# Nanobody mutations against a core-binding domain protein

The target is a core-binding (CB) domain-containing protein.

Target sequence: MLHARIEDRGKHSEYLLAVARARAADRTPPARYRVRWRDESGTSHSLIVPSPYLAAAMRVDIACGRAPLTLGDVVDRWSSLPVRSPRPGPPKFPNRRPLDRHVLPRLGRRLAITITRADVERLMSALHAEGQLSATTINSVLAALKRALEHGVRHGHLPSNPALGIRPIPRPA

Starting nanobody, numbered sequentially: QVQLVESGGGLVQAGGSLRLSCAASGFRFGSIFMAWYRQAPGKEREWVAAISYDGDSTKYADSVKGRFTISRDNAKNTVYLQMNSLKPEDTAVYYCYVKRGGEYWGQGTQVTVSA

Predicted structure:
């Protein structure tokens, strides 16, 4: 049986200093609530979430045996959808390579419920600034990410899709 | 690092049963589908069965429907293939399979069904 503990970091001076530093640098402050638990294999986990609502929801899911999902887990589950298809023959799986190459190395270990619109916007800006990928490729990454996150919403893994409404990068003429 | 290790193969007479196991490691087993493939001598590798990450959905090749059952135990990171009413045509090397960014195969386990 899984048991999670919630720590409110907002009562600690080191956290308040980290918030002040992030704001001074015009960065998103660190999230306030730490959730700790031990999974069924005995491995300890610690994740930081921005709201007491998310922390409480996470604790309930862990107590009910629903392990918290990373973005990597959401992508894995999304890519498994063809097993549910009524079509005869082997499952035909979606191309997840854009996510495996460009999203999961950066965000894959993040708990999916903590990923914000700002995180996705920063990812898109970083890929663009790096100059190694075409606009078409970057837009394919965004489209694949939107689809995987929408799967997460549809199956109750996420309350909303943080990539929804983010515009594709304009393509050159 | 993804690792898949099959076991449970062997020699069995037609009409008999075998249960194959595939122990998985190096990834979160409970969030990804698993599948079995097989390859008979001189033939292409063919799909046998697949199971969703939660075990709620299964698919089978027509040649094995009603005789084979795929299952999984997510607490043990193991997928199974229960093979009943075995026929000589089922003789093959059986492979456990997952696709996560790349395709990953086990080493295979030999199943031989004698007439």
């Amino acid at each position: 049986m899984l048991h999670a503990r919630i720590e409110d970091r907002g009562k600690h001076s080191e956290y308040l200093l980290a918030v002040a530093r992030a704001r001074a640098a015009d960065r998103t402050p660190p999230a306030r609530y730490r959730v700790r638990w031990r999974d069924e294999s005995g491995t300890s986990h610690s994740l930081i979430v921005p709201s007491p609502y998310l922390a409480a929801a996470m604790r309930v899911d862990i107590a009910c045996g629903r392990a918290p999902l990373t973005l990597g887990d959401v992508v894995d589950r999304w890519s498994s959808l063809p097993v549910r298809s009524p079509r005869p023959g082997p499952p035909k799986f979606p191309n997840r390579r854009p996510l495996d190459r460009h999203v999961l190395p950066r965000l894959g270990r993040r708990l999916a419920i903590t990923i914000t619109r700002a995180d996705v916007e920063r990812l898109m800006s970083a890929l663009h600034a790096e100059g190694q990928l075409s606009a078409t490729t970057i837009n394919s990454v965004l489209a694949a990410l939107k689809r995987a996150l929408e799967h997460g919403v549809r199956h109750g893994h996420l309350p909303s899709n943080p990539a929804l409404g983010i515009r594709p990068i304009p393509r050159p003429a | 690092q993804v690792q898949l290790v099959e076991s449970g193969g062997g020699l069995v007479q037609a009409g008999g049963s075998l249960r194959l196991s595939c122990a998985a490691s190096g990834f979160r087993f409970g969030s990804i589908f698993m599948a079995w493939y097989r390859q008979a001598p001189g033939k292409e590798r063919e799909w046998v069965a697949a199971i969703s990450y939660d075990g709620d959905s299964t698919k089978y090749a027509d040649s094995v429907k009603g005789r084979f059952t795929i299952s999984r135990d997510n607490a043990k990171n193991t997928v199974y293939l229960q093979m009943n009413s075995l026929k000589p045509e089922d003789t093959a090397v059986y492979y456990c399979y997952v696709k996560r960014g790349g395709e990953y195969w086990g080493q295979g386990t030999q199943v031989t069904v004698s007439a």

All structures and binding outcomes here are computed predictions, not experimental measurements.

## CDR1 and its neighbours along the target helix

The first mutant combines Phe33Pro and Ser57Arg, and computed binding falls sharply. In the starting binder, Phe33 touches target Ser80, Val83 and Phe93 and forms a backbone hydrogen bond with Ser80, while Ser57 lies against target Val83 and Arg84. The mutant cannot be placed reliably, so its contacts are unknown. Proline's missing amide hydrogen, or repulsion from target Arg84, could contribute.

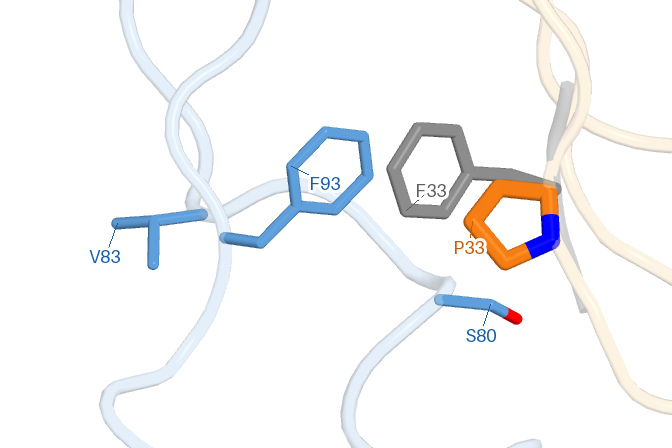
Phe33Pro near target Ser80, Val83 and Phe93, with the old side chain gray, the new one orange and target residues blue. These views use one predicted model apiece and draw its polar contacts as dashes; the text goes by what most predictions agree on, which may be fewer bonds.

Arg28Lys with Phe33Ala is predicted to be beneficial and becomes the best design so far. Lys28 keeps the salt bridge to target Asp73 but gives up a hydrogen bond to the target's Pro68 backbone. Ala33 retains the backbone bond to target Ser80 while losing Val83 and Phe93. The ring appears dispensable, though these losses do not explain the gain.

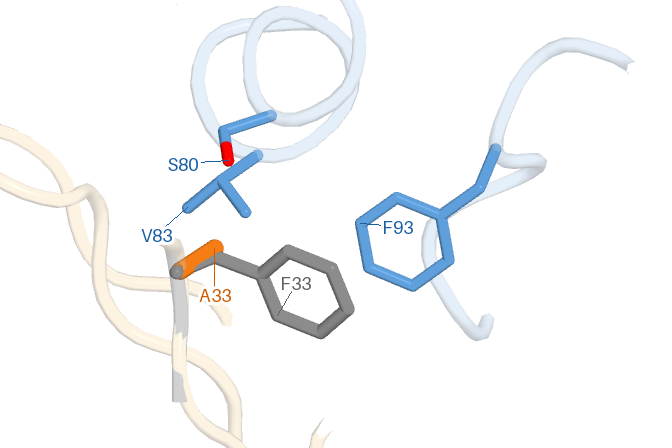
Phe33Ala beside target Ser80, Val83 and Phe93.

Adding Ile32Tyr and Lys59Gly makes the nanobody much less likely to bind, by the model. Ile32 rested on target Asp76, and Lys59 touched target Val83 and hydrogen-bonded to the backbone of Arg87 and Gly89. Glycine has no side chain to reach that loop, but no dependable complex emerges to show which mutation matters. Both are dropped.

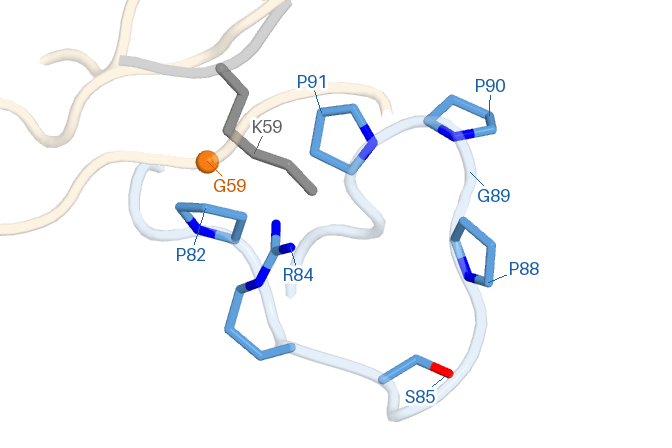
Lys59Gly and the target loop around Pro88, Gly89 and Pro90.

Ser31Asn, Ile32Phe and Gly101Arg together rank better and are carried forward. Ser31 bonded only to target Arg77, whereas Asn31, whose amide can both donate and accept hydrogen bonds, engages Asp73, Asp76 and Arg77. Phe32 takes over the contact with target Asp76. In CDR3, Arg101 turns a marginal contact into a salt bridge with target Asp100, despite the like charge of Arg96 nearby. Binder Ala33 loses its bond to target Ser80, and the credit cannot be divided among the three mutations.

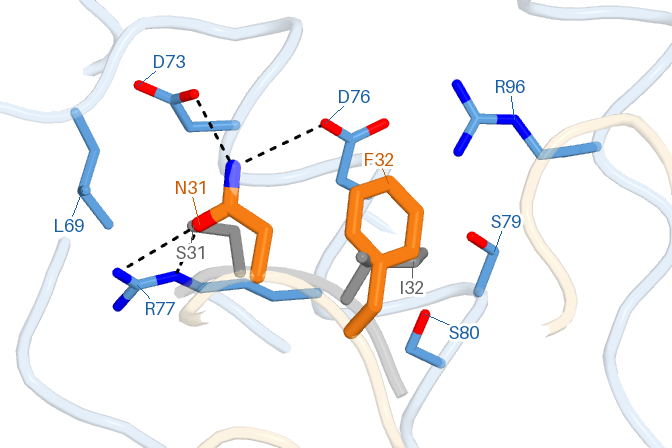
Ser31Asn and Ile32Phe facing target Asp73, Asp76 and Arg77.

## CDR2 and the surface around target Leu81

With Tyr53Glu and Lys99Thr, computed binding goes down, and neither is kept. Tyr53 lies against target Arg77, Leu81 and His151 and hydrogen-bonds to His151. Glutamate exchanges all this for a salt bridge with target Arg84, apparently a poor trade. Thr99, like the lysine before it, touches target Phe93.

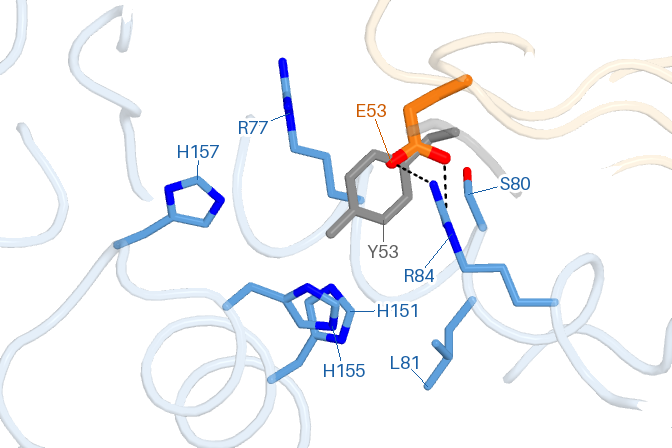
Tyr53Glu among target Arg77, Leu81, Arg84 and His151.

The calculation disfavors the combination of Gly30Ser, Phe32Ser and Tyr53Phe. Position 30 only grazes target Arg77 with either residue. The small Ser32 no longer reaches target Asp76, and binder Asn31 loses its hydrogen bond there, although binder Arg100 gains a salt bridge to it. Phe53 keeps only target Arg77, suggesting that the tyrosine hydroxyl helps hold the ring near His151.

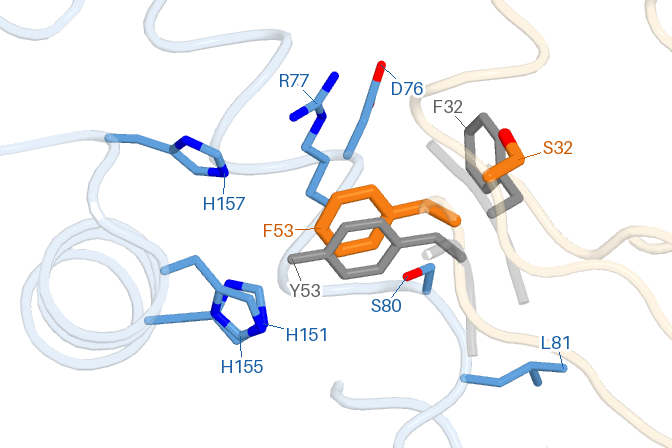
Tyr53Phe and Phe32Ser with target Asp76, Arg77, Leu81 and His151.

Asp56Ser with Ser57Val raises computed binding, giving a new best design so far. Asp56 had no stable contact, and Ser56 only brushes target Leu81. Val57 replaces a faint contact with target Arg84 by nonpolar packing against Pro82. Binder residues 31, 33 and 53 all gain backbone hydrogen bonds to target Ser80, which may reflect a closer fit of both loops. Binder Arg101 loses its salt bridge.

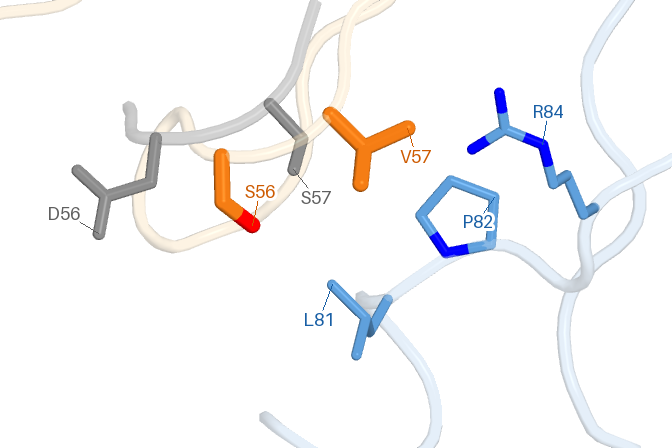
Ser57Val and Asp56Ser near target Leu81, Pro82 and Arg84.

Gly30His plus Tyr53His ranks worse than that design. His30 remains at the fringe of target Arg77. His53 still touches target Arg77, Ser80 and Leu81, but loses His151 and the backbone bond to Ser80. The shorter ring may be unable to span this patch.

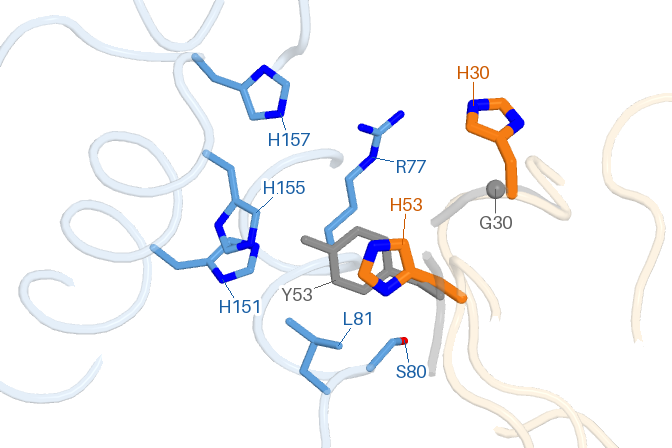
Tyr53His and Gly30His with target Arg77, Ser80, Leu81 and His151.

Tyr53Leu paired with Val57Tyr is predicted to be deleterious. Leu53, lacking both ring and hydroxyl, keeps only target Arg77, and binder Ser52 comes away from target Leu81. Tyr57 adds target Arg84 to the existing Pro82 contact, which seemingly does not compensate.

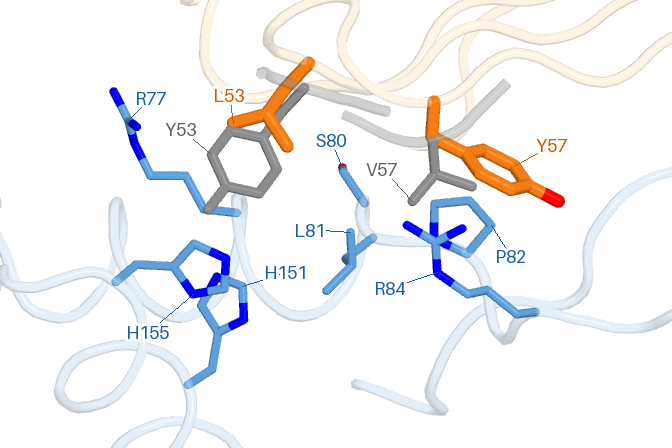
Tyr53Leu and Val57Tyr near target Arg77, Leu81, Pro82 and Arg84.

When Tyr53His accompanies Val57Tyr, the mutant is less likely to bind, by the model. His53 hydrogen-bonds to target Ser80 but again misses His151, and Tyr57 touches target Pro91 as well as Pro82. Binder Asn31 loses its backbone bond to Ser80. Loss of the His151 contact recurs with each replacement of Tyr53 and is a plausible common cost.

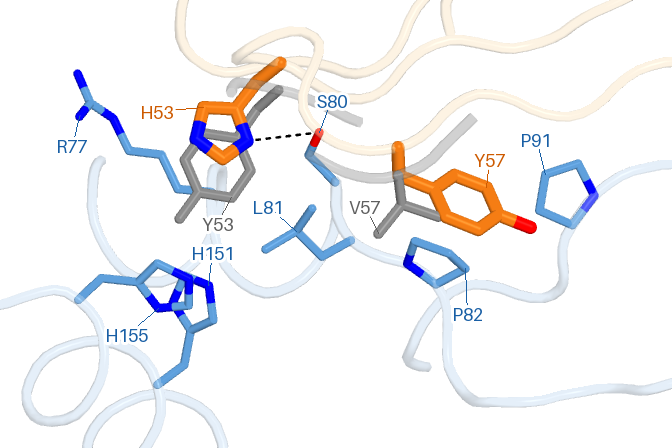
Tyr53His and Val57Tyr with target Ser80, Pro82, Pro91 and His151.

## Target Ser80 and the surrounding contacts

Ala33Pro with Ala50Val ranks far worse. Pro33 still touches target Ser80 and Phe93, and Val50 meets target Pro91 as alanine did. However, proline cannot donate a backbone hydrogen bond, and the bond from position 33 to Ser80 disappears, along with that from binder Tyr53. These losses may account for the drop.

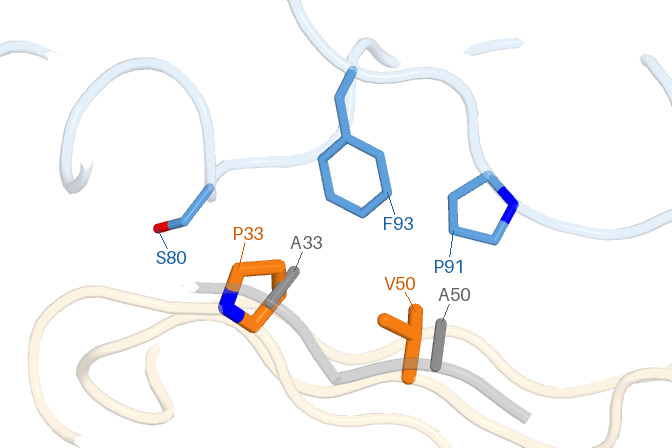
Ala33Pro and Ala50Val beside target Ser80, Pro91 and Phe93.

Computed binding declines with Gly30Ser and Ser52Thr. Ser30, like glycine, scarcely reaches target Arg77. Thr52 keeps target Leu81 and adds Pro82, but binder Val57 loses Pro82 and binder Tyr53 loses its backbone bond to target Ser80. The extra methyl group may crowd CDR2.

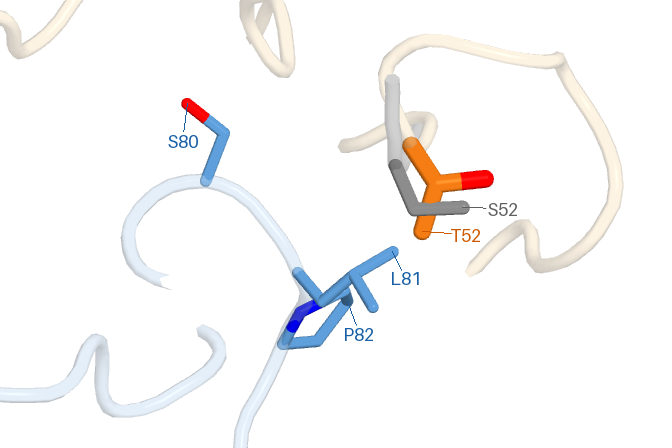
Ser52Thr next to target Ser80, Leu81 and Pro82.

The mutant carrying Asn31Ser, Ser56Ala and Val57Leu is strongly disfavored by the calculation. Ser31 keeps hydrogen bonds to target Arg77 and Ser80 but no longer reaches Asp73 or Asp76. Ala56 loses the faint contact with target Leu81, while Leu57 stays on Pro82. Binder Ser52 also leaves Leu81, and binder Tyr53 loses its backbone bond to Ser80, so the cost may be spread over both loops.

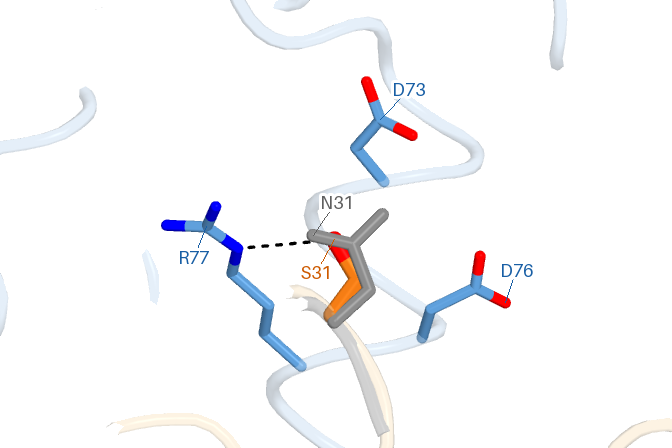
Asn31Ser opposite target Asp73, Asp76 and Arg77.

## CDR3 together with the other loops

Tyr53Leu and Arg101Tyr are predicted to be strongly deleterious. Leu53 again retains only target Arg77, losing Ser80, Leu81 and His151. Tyr101 skims target Arg96 and Asp100, without arginine's positive charge to complement the aspartate. The nanobody shifts on the target, moving its Val57 from target Pro82 to Arg84.

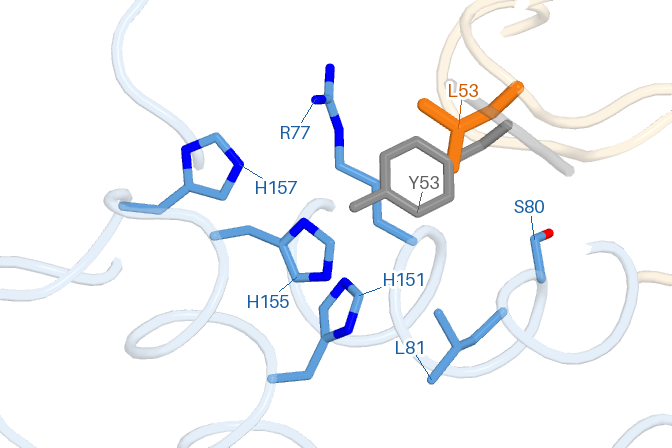
Tyr53Leu with target Arg77, Ser80, Leu81 and His151.

Asn31Ser, Ala33Phe and Arg101Gly restore three starting residues, and computed binding drops steeply. Ser31 again lets go of target Asp73 and Asp76. Phe33 makes the same contacts as alanine with target Ser80 and Phe93, and Gly101 loses a slight contact with target Asp100. The clearest structural loss is at position 31, although that mutation is not isolated.

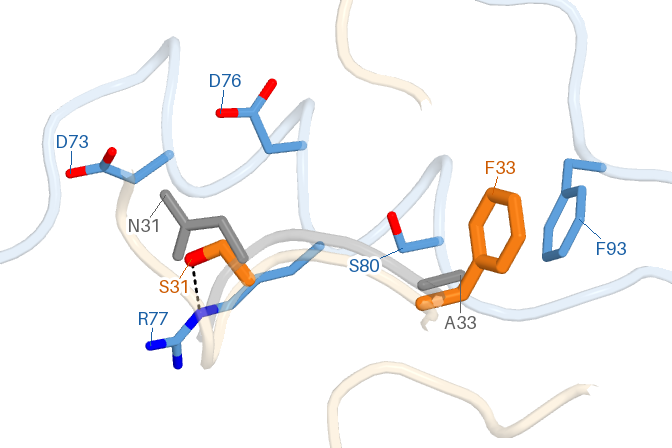
Asn31Ser and Ala33Phe near target Asp73, Asp76, Arg77, Ser80 and Phe93.

Val57Asp with Arg100Tyr leaves the nanobody far less likely to bind, by the model. Asp57 abandons target Pro82, whose nonpolar ring is a poor partner for a carboxylate. Binder position 100 has no stable contact before or after. Binder Asn31 and Ala33 both lose their backbone bonds to target Ser80, so the disturbance extends into CDR1.

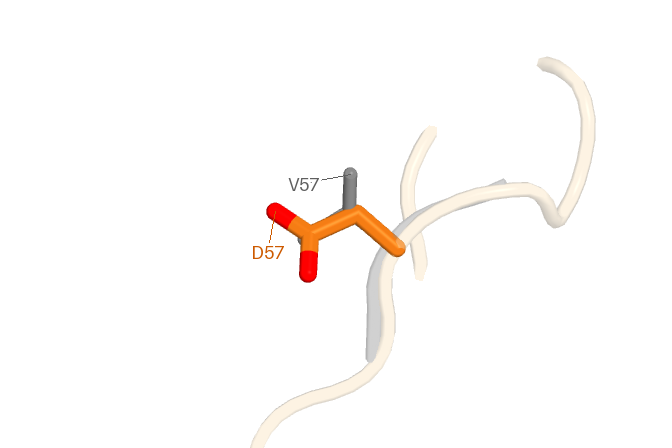
Val57Asp, with the old binder laid onto the new pose and no target residue close enough to draw.

## CDR1 between target Asp76 and Phe93

Phe32Trp combined with Ala33Ile ranks much worse. Trp32 touches target Asp76 just as phenylalanine did. Ile33 keeps target Phe93 but loses both packing and hydrogen bonding with Ser80, and binder Tyr53 loses its backbone bond there too. Branching close to the backbone may hold CDR1 away from the helix, though the larger tryptophan could also contribute.

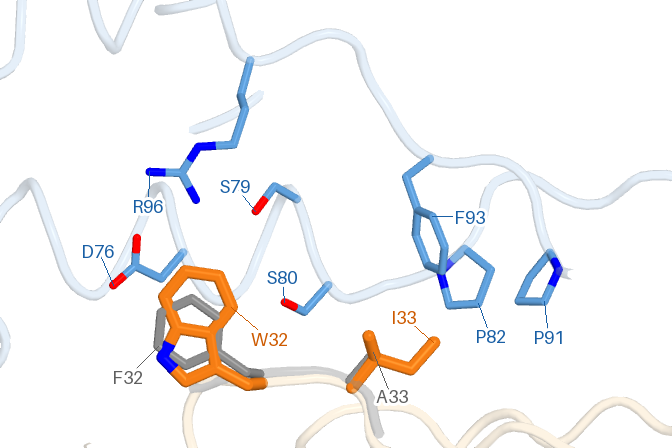
Ala33Ile and Phe32Trp with target Asp76, Ser80 and Phe93.

## The complete interface

The best design overall carries Arg28Lys, Ser31Asn, Ile32Phe, Phe33Ala, Asp56Ser, Ser57Val and Gly101Arg. It ranks far better than the starting nanobody, and its interface is predicted with confidence.

Final sequence: QVQLVESGGGLVQAGGSLRLSCAASGFKFGNFAMAWYRQAPGKEREWVAAISYDGSVTKYADSVKGRFTISRDNAKNTVYLQMNSLKPEDTAVYYCYVKRRGEYWGQGTQVTVSA

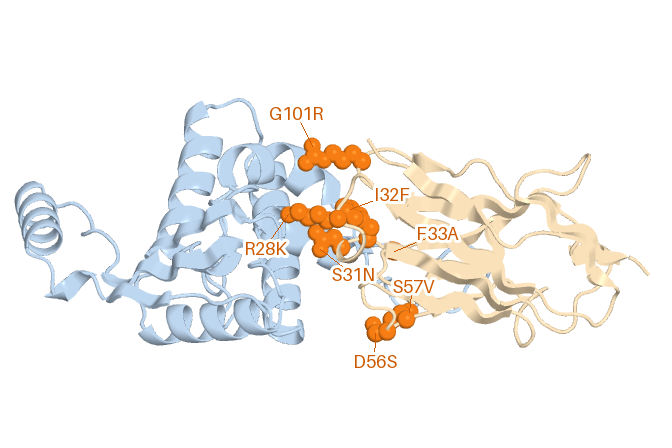
The final complex, with the target pale blue, the binder pale orange and side chains that differ from the start as orange spheres.

The predictions favor a binder that fits closely around target Ser80, with backbone hydrogen bonds from positions 31, 33 and 53. Along the target helix, they favor Lys28 opposite Asp73, the amide of Asn31 between Asp73 and Arg77, an aromatic Phe32 against Asp76 and a small alanine at 33. In CDR2, they favor Tyr53 reaching target His151, a small Ser52 at Leu81 and a compact, nonpolar Val57 on Pro82. Binder Trp47, Ala50 and Lys59 hold the target loop from Arg87 to Pro91, while CDR3 makes little direct contact.

The calculation disfavors mutants with proline or isoleucine at 33, any tested replacement of Tyr53, a return to serine at 31, aspartate at 57 or glycine at 59. Because every mutant combines mutations, these preferences for individual positions remain inferences.